# A nanobody against a Chloroflexota monooxygenase

A methionine lies at the heart of this site on a Chloroflexota monooxygenase, on a helical stretch beside the edge of a strand. The binder is a 117-residue nanobody (VHH), numbered sequentially rather than by an antibody scheme. All structures and binding effects described here are computed, and none has been measured in a laboratory.

Target sequence: MSDMLLQLNFKYNVTSAEYEGAVSPLADQFAAVPGLRWKIWMINETESEAGGIYLFEDEASLKALLESELAAGVMAHPALSDFSVKTFAVMDALTVVTRGPVG

Starting nanobody: QVQLQESGGGLVQPGGSLRLSCAASGSITSRDTVGWYRQAPGKQREPVAISYPGGRIDYAEPVKGRFTISRDNAQNKVYLQMNSLKPEDTAVYYCWLLSIEELSLSWGQGTQVTVSS

Here is the predicted structure of the unmutated complex.
Amino acid sequence: MSDMLLQLNFKYNVTSAEYEGAVSPLADQFAAVPGLRWKIWMINETESEAGGIYLFEDEASLKALLESELAAGVMAHPALSDFSVKTFAVMDALTVVTRGPVG
Amino acid sequence: QVQLQESGGGLVQPGGSLRLSCAASGSITSRDTVGWYRQAPGKQREPVAISYPGGRIDYAEPVKGRFTISRDNAQNKVYLQMNSLKPEDTAVYYCWLLSIEELSLSWGQGTQVTVSS
């Protein structure tokens, strides 16, 4: 089982309330992403930065998201910039000790 | 990590044209997303043109019909043809690459484009 983490973050140039309103309707679309086990939605209002931590069941599912129309919409959005994409394997034994939601 | 280097910027009069080039140190494939952003003085970086896997292309509204993104995957290069340039196009232009094989996003160092009389 090759669980993969994606950290996808960016800056936004609208108010934090406008950002939340714009992304709130996408939650169901992300919930339907094949191979996505969960997403933690993140925001730092002071820095106008947002994004998420995603747990995928495999690398292929992660790659499929990055190639998807959903990701394309994010990358093309004029209110967003400074994208950061990082991927990580899960360190299983350590994560279990600290009860990380993996598995 | 793929490194990116832009070239082709410079000073041009309104109505002129420039062709920006972006050379990648590694492979660009049809599965990768490539694009151009720009940053004008005092503003945040904004998207200009994006070329997606499968050939879909998006342009920012202010540049539609004037700019054309293209890529030469065999030579690991991305281009931005900029026609009918306006003073508001003055910015540092950055290329970027989302590499599916490496699962990484790379940004270039930027090339200055200045449009003025």
């Amino acid at each position: 089982m090759s669980d993969m983490l994606l950290q996808l973050n960016f800056k936004y140039n609208v108010t934090s309330a406008e950002y939340e309103g714009a992304v709130s309707p996408l939650a169901d679309q992300f919930a339907a992403v094949p191979g996505l086990r969960w997403k933690i939605w993140m925001i730092n209002e002071t820095e106008s930065e947002a994004g998420g931590i995603y747990l995928f069941e495999d690398e292929a599912s992660l790659k499929a998201l990055l190639e998807s129309e959903l990701a394309a919409g994010v990358m093309a959005h004029p209110a967003l910039s400074d994208f950061s994409v990082k991927t990580f394997a899960v360190m299983d034994a350590l994560t279990v000790v600290t009860r990380g939601p993996v598995g | 990590q793929v490194q990116l280097q832009e070239s082709g910027g410079g000073l041009v009069q309104p109505g002129g044209s420039l062709r920006l080039s972006c050379a990648a140190s590694g492979s660009i494939t049809s599965r990768d997303t490539v694009g151009w952003y720009r940053q004008a003085p005092g503003k945040q970086r904004e998207p200009v043109a994006i070329s997606y896997p499968g050939g879909r292309i998006d342009y920012a509204e202010p540049v539609k019909g004037r700019f054309t993104i293209s890529r030469d995957n065999a030579q690991n290069k991305v281009y931005l043809q900029m026609n009918s340039l306006k003073p508001e196009d003055t910015a540092v232009y950055y290329c970027w690459l989302l590499s599916i094989e490496e699962l990484s996003l790379s940004w270039g160092q930027g090339t200055q484009v200045t449009v003025s009389s």

That methionine is the target's M75. Nearby are helical K63, L66, E67 and A76, and a segment running from F83 into the strand at V85 and T87. Each mutant is built from the current lead, initially the starting nanobody, and compared with it. Swaps are always in the binder.

## The CDR loops across helix and strand

How does a mutant with I50Y in CDR2 and L98K in CDR3 fare?

Result: It comes out far behind in the prediction. In the lead, I50 rests on the target's A76 and L98 on L66 and V85, but the mutant has no reliable pose. Burying a charged lysine is a plausible cost, though the bulky tyrosine could also contribute.

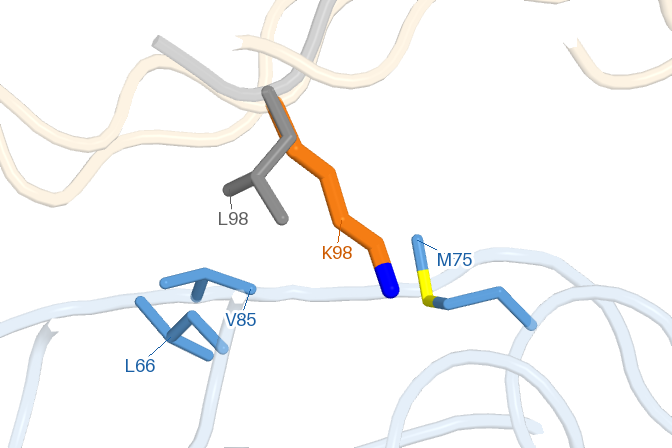
L98K is overlaid on the earlier pose near L66, M75 and V85, with the old side chain gray, the new one orange and target residues blue. Here and below, any dashes link polar atoms that lie close in one sampled model; the text goes by what most predictions agree on, which may be fewer bonds.

What does L105W do in CDR3?

Result: The swap is predicted to be strongly deleterious. L105 lies against the target's F83 and V85, whereas the tryptophan mutant cannot be placed with confidence. The large ring system probably lacks room beside the strand.

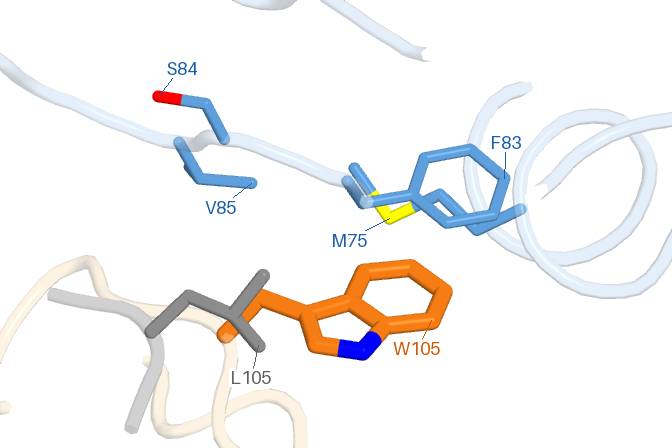
L105W is shown with the target's M75, F83, S84 and V85.

What follows from R31P in CDR1?

Result: This mutant underperforms in silico. Proline still touches the target's E67 but cannot form arginine's salt bridge to it. The lost charge pairing may be the cause, as may proline's constraint on the loop.

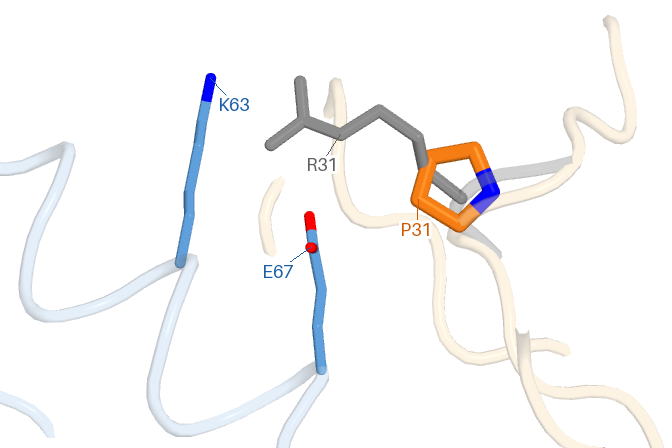
R31P appears beside the target's K63 and E67.

How does L105S in CDR3 compare?

Result: It comes out far ahead in the prediction and becomes the current lead. Serine gives up leucine's contact with the target's F83, but still touches V85 and now hydrogen-bonds to its backbone, including a main-chain pairing. The binder's R45 gains a backbone hydrogen bond to S81, and W96 both touches F83 and bonds to its backbone, while I50 loosens from A76. A small side chain apparently lets the chains approach closely enough to pair.

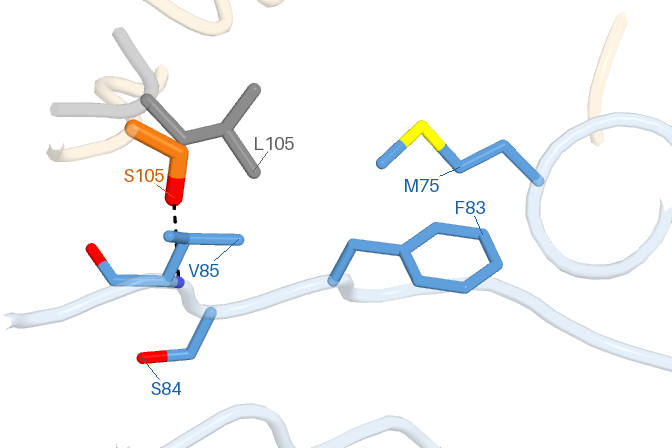
L105S is drawn with the target's M75, F83, S84 and V85.

## The rim and core of the interface

What is the effect of R56S in CDR2?

Result: The swap is predicted to be neutral, so the lead keeps R56. Arginine's salt bridge to the target's E69 disappears, and serine finds no lasting partner. That bridge seems to add little, as is common for charge pairs exposed to water.

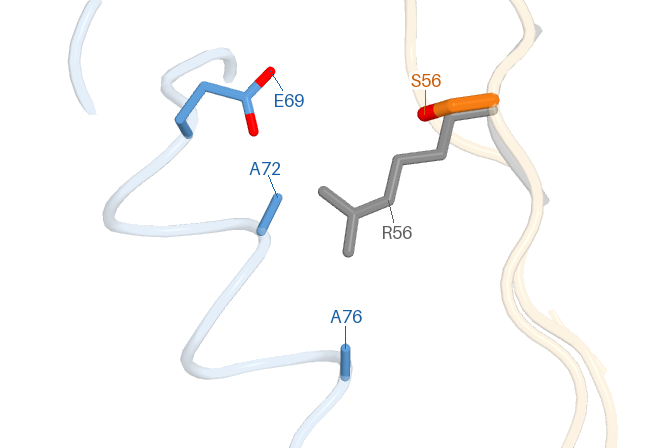
R56S is shown near the target's E69, A72 and A76.

What happens when T33V in CDR1 accompanies I100L in CDR3?

Result: The pair is computed to be highly unfavorable. T33 has no stable target contact, and valine only grazes M75. Leucine keeps isoleucine's contacts with the target's K63, L66 and E67. The binder's D58 reaches A76, but W96 loses its hydrogen bond to F83. These modest shifts hardly explain so large a drop.

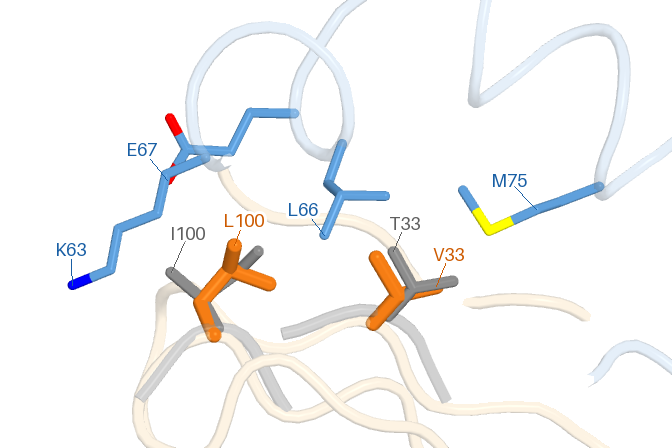
I100L and T33V appear with the target's K63, L66, E67 and M75.

How does the lead respond to S105I in CDR3?

Result: The mutant comes out behind in the prediction. Isoleucine touches the target's F83, S84 and V85 but loses serine's hydrogen bonds to V85. The R45 bond to S81, the W96 bond to F83 and the Q44 contact with N13 also vanish. Extra packing appears to be a poor exchange for backbone pairing.

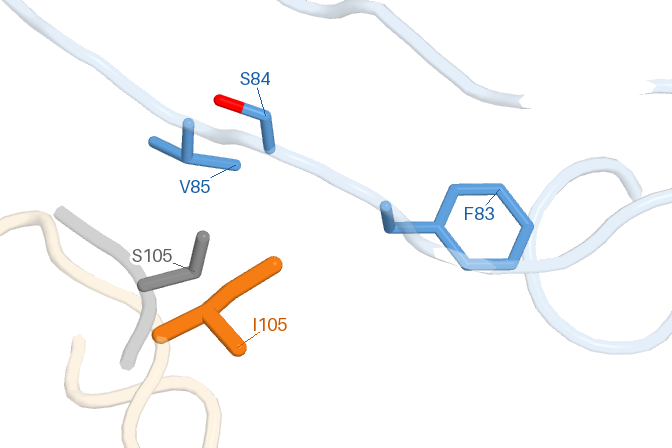
S105I is drawn against the target's F83, S84 and V85.

What about R56E in CDR2 together with S104W in CDR3?

Result: This combination underperforms in silico. Glutamate forfeits the salt bridge to the target's E69. Where S104 only brushes V85, tryptophan lies against K86 and F88, and the binder's L103 gains a main-chain bond with T87. Since R56S is neutral, the lost bridge is probably not the whole story; repulsion from E69 or the tryptophan's bulk may matter.

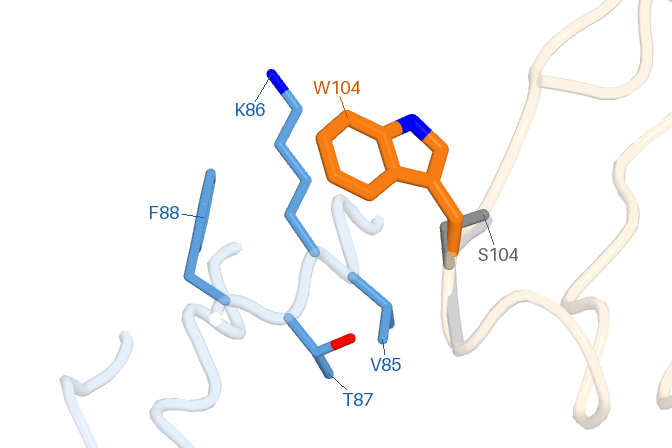
S104W is shown with the target's V85, K86, T87 and F88.

Where does E102D in CDR3 leave the design?

Result: The prediction is essentially unchanged, and E102 stays. Both acids only skim the target's T87, so shortening the side chain while keeping its charge alters little.

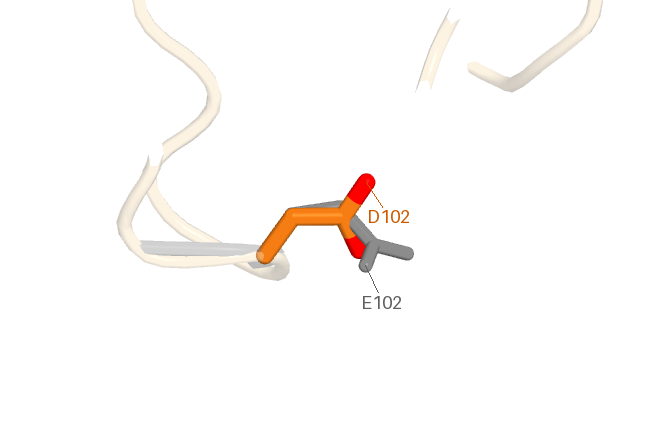
E102D is shown with no target residue close enough to draw.

## CDR3 between the helix and the strand

How do the neighboring swaps L103Y and S104T fare?

Result: They are predicted to be strongly deleterious together, and no dependable pose emerges. In the lead, L103 sits against the target's E59, K63 and T87 and makes a backbone hydrogen bond to T87, while S104 lightly touches V85. Tyrosine may overfill the leucine's space, but the swaps are not tested separately.

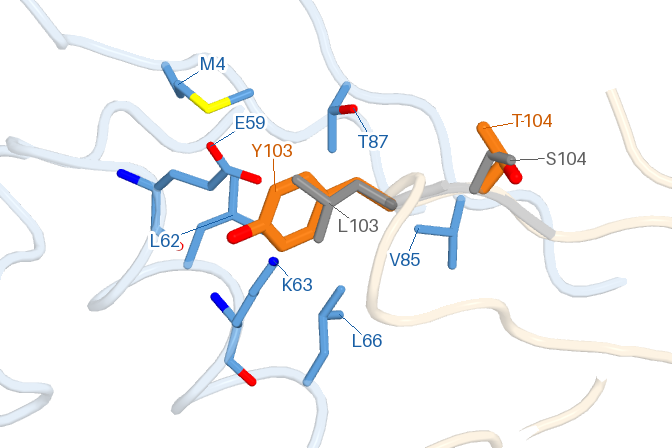
L103Y and S104T are overlaid on the earlier pose near the target's M4, E59, L62, K63, L66, V85 and T87.

What does I100D do?

Result: It is computed to be very unfavorable. I100 covers the target's K63, L66 and E67, whereas the aspartate mutant has no well-defined pose. A short acid probably suits neither the nonpolar L66 nor the like-charged E67.

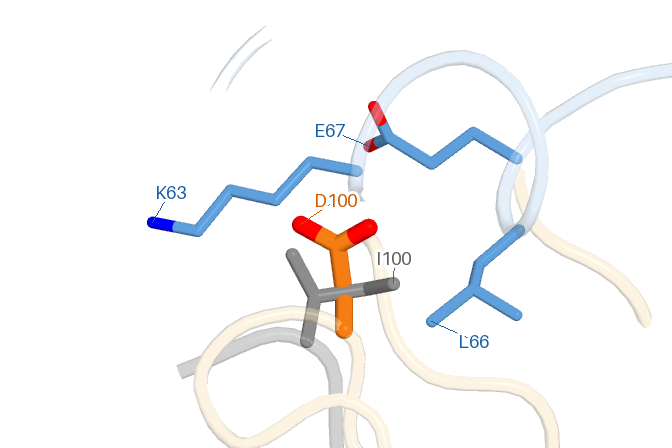
I100D is overlaid on the earlier pose beside the target's K63, L66 and E67.

How does I100K combined with S105Y compare?

Result: The mutant falls far behind in the prediction, and its placement is uncertain. The swaps replace both the isoleucine on the target's helix and the serine bonded to V85. Lysine could in principle pair with E67, but a charge beside L66 and a ring beside the strand are both plausible liabilities.

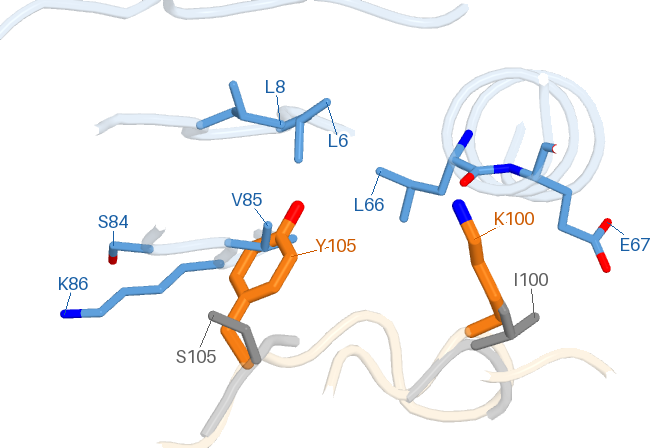
S105Y and I100K are overlaid on the earlier pose with the target's L6, L8, L66, E67, S84, V85 and K86.

What comes of W96V with I100Q?

Result: The pair underperforms badly in silico, without a trustworthy pose. In the lead, W96 spans the target's M75 and F83 and bonds to the F83 backbone. Valine is much smaller and has no side-chain donor, while glutamine puts a polar group where I100 meets L66. Either could be responsible.

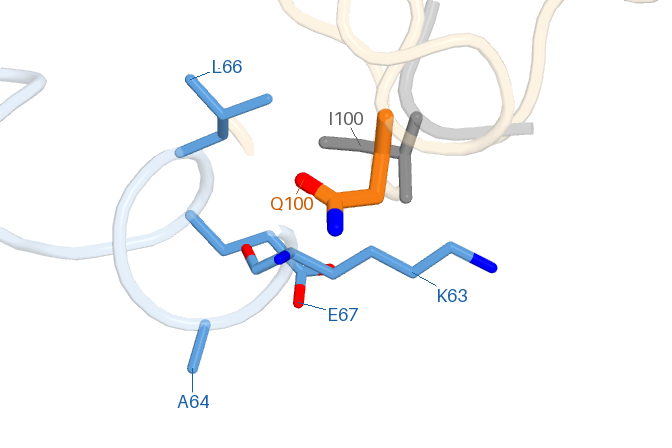
I100Q is overlaid on the earlier pose near the target's K63, A64, L66 and E67.

## CDR2 and CDR3 around the central methionine

What is the effect of I50V in CDR2?

Result: The swap is computed to be neutral and is not carried forward. I50 only grazes the target's M75 and A76, and valine makes no lasting contact, while the binder's D58 settles on A76. Isoleucine's extra carbon seems dispensable.

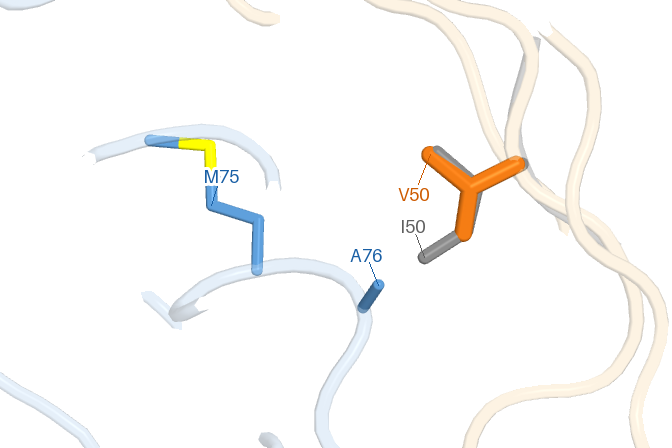
I50V is drawn near the target's M75 and A76.

How do L98M and S104T in CDR3 perform together?

Result: The prediction puts them behind the lead. Methionine keeps leucine's contacts with the target's L66, M75 and V85. Threonine adds a hydrogen bond to the V85 backbone, which serine barely reaches, and the binder's D58 meets A76. The contacts do not account for the decline.

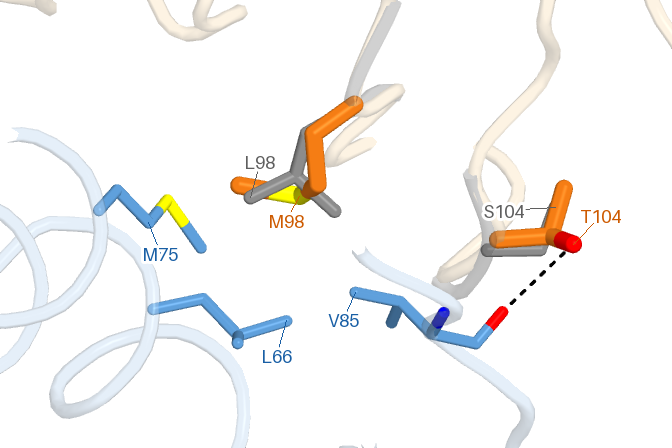
L98M and S104T appear with the target's L66, M75 and V85.

What happens with Y52F in CDR2 plus I100L in CDR3?

Result: This mutant outperforms the current lead in silico and replaces it, so both swaps join S105. Y52 touches only the target's A72, whereas phenylalanine extends to M75 and A76. L100 keeps L66 and E67 but leaves K63, and the binder's D58 gains A76. Dropping the hydroxyl may let the ring settle on this nonpolar patch, though neither swap is isolated. I100L also occurs in the unfavorable T33V mutant, so its effect remains unclear.

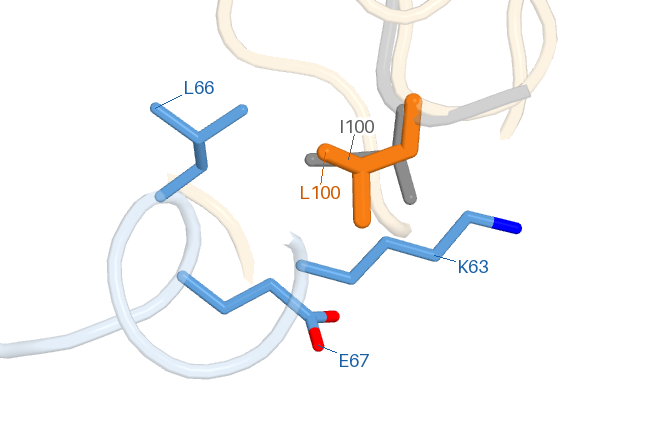
I100L is shown against the target's K63, L66 and E67.

How does S105I behave alongside F52 and L100?

Result: It is predicted to be strongly deleterious. Isoleucine touches the target's F83 and V85 but again loses the hydrogen bonds to V85. The binder's Q44, R45 and W96 lose contacts with N13, S81 and M75, respectively, although P53 gains E67. Bulk here again seems to hold the backbones apart.

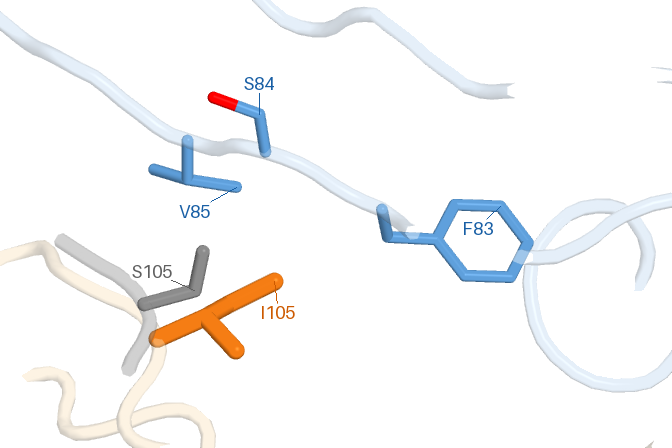
S105I appears beside the target's F83, S84 and V85.

What follows from P53F in CDR2 with S105E in CDR3?

Result: The mutant comes out far behind in the prediction, with no convincing pose. In the lead, P53 just brushes the target's E67 and S105 pairs with V85. Glutamate may be too long and too charged for the strand edge, and replacing proline could reshape CDR2.

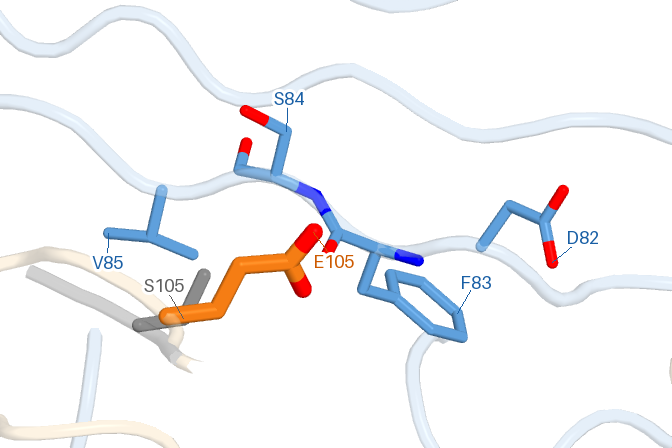
S105E is overlaid on the earlier pose with the target's D82, F83, S84 and V85.

What does D58K in CDR2 do?

Result: The charge reversal is computed to be highly unfavorable. Lysine touches the target's A76 as aspartate does. The binder's Y37 even gains a hydrogen bond to the M75 backbone, while I50 meets A76 and P53 meets E67. Nothing in these contacts explains the loss.

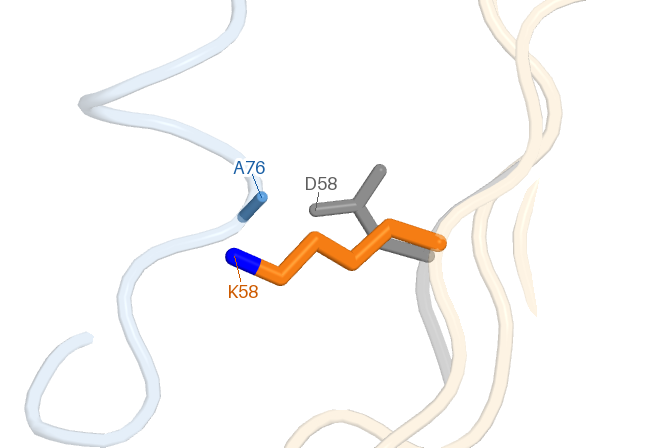
D58K is drawn next to the target's A76.

## What the target asks of a binder

The best design carries Y52F, I100L and L105S. It comes out far ahead of the start in the prediction, with a confidently modelled interface.

Final nanobody: QVQLQESGGGLVQPGGSLRLSCAASGSITSRDTVGWYRQAPGKQREPVAISFPGGRIDYAEPVKGRFTISRDNAQNKVYLQMNSLKPEDTAVYYCWLLSLEELSSSWGQGTQVTVSS

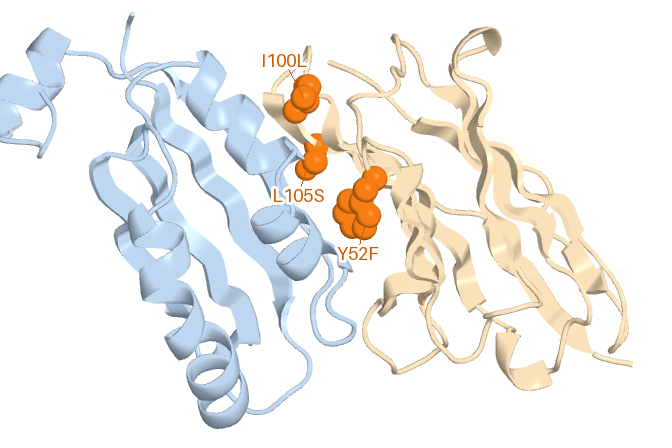
The final complex shows the target in pale blue and the binder in pale orange, with side chains that differ from the start as orange spheres.

Along the target's strand edge, the predictions favor backbone hydrogen bonding. Serine at binder position 105 pairs with V85, flanked by bonds from L103 to T87, W96 and W107 to F83, and R45 to S81. Leucine, isoleucine and tryptophan all fare worse than serine there.

Over the helices, the predictions favor nonpolar side chains: W96, L98 and F52 around the target's M75, leucine or isoleucine at 100 against L66, and L103 beside K63. Most of these assignments rest on contacts and paired swaps, so their individual weights are uncertain.

At the rim, the predictions favor keeping R31 opposite the target's E67 and keeping D58, while R56S, E102D and I50V make little difference. They argue against bulk at 105, lysine at 58, and charged or polar residues at 100, with weaker evidence against a charge at 98. Added contacts alone do not ensure better predicted binding.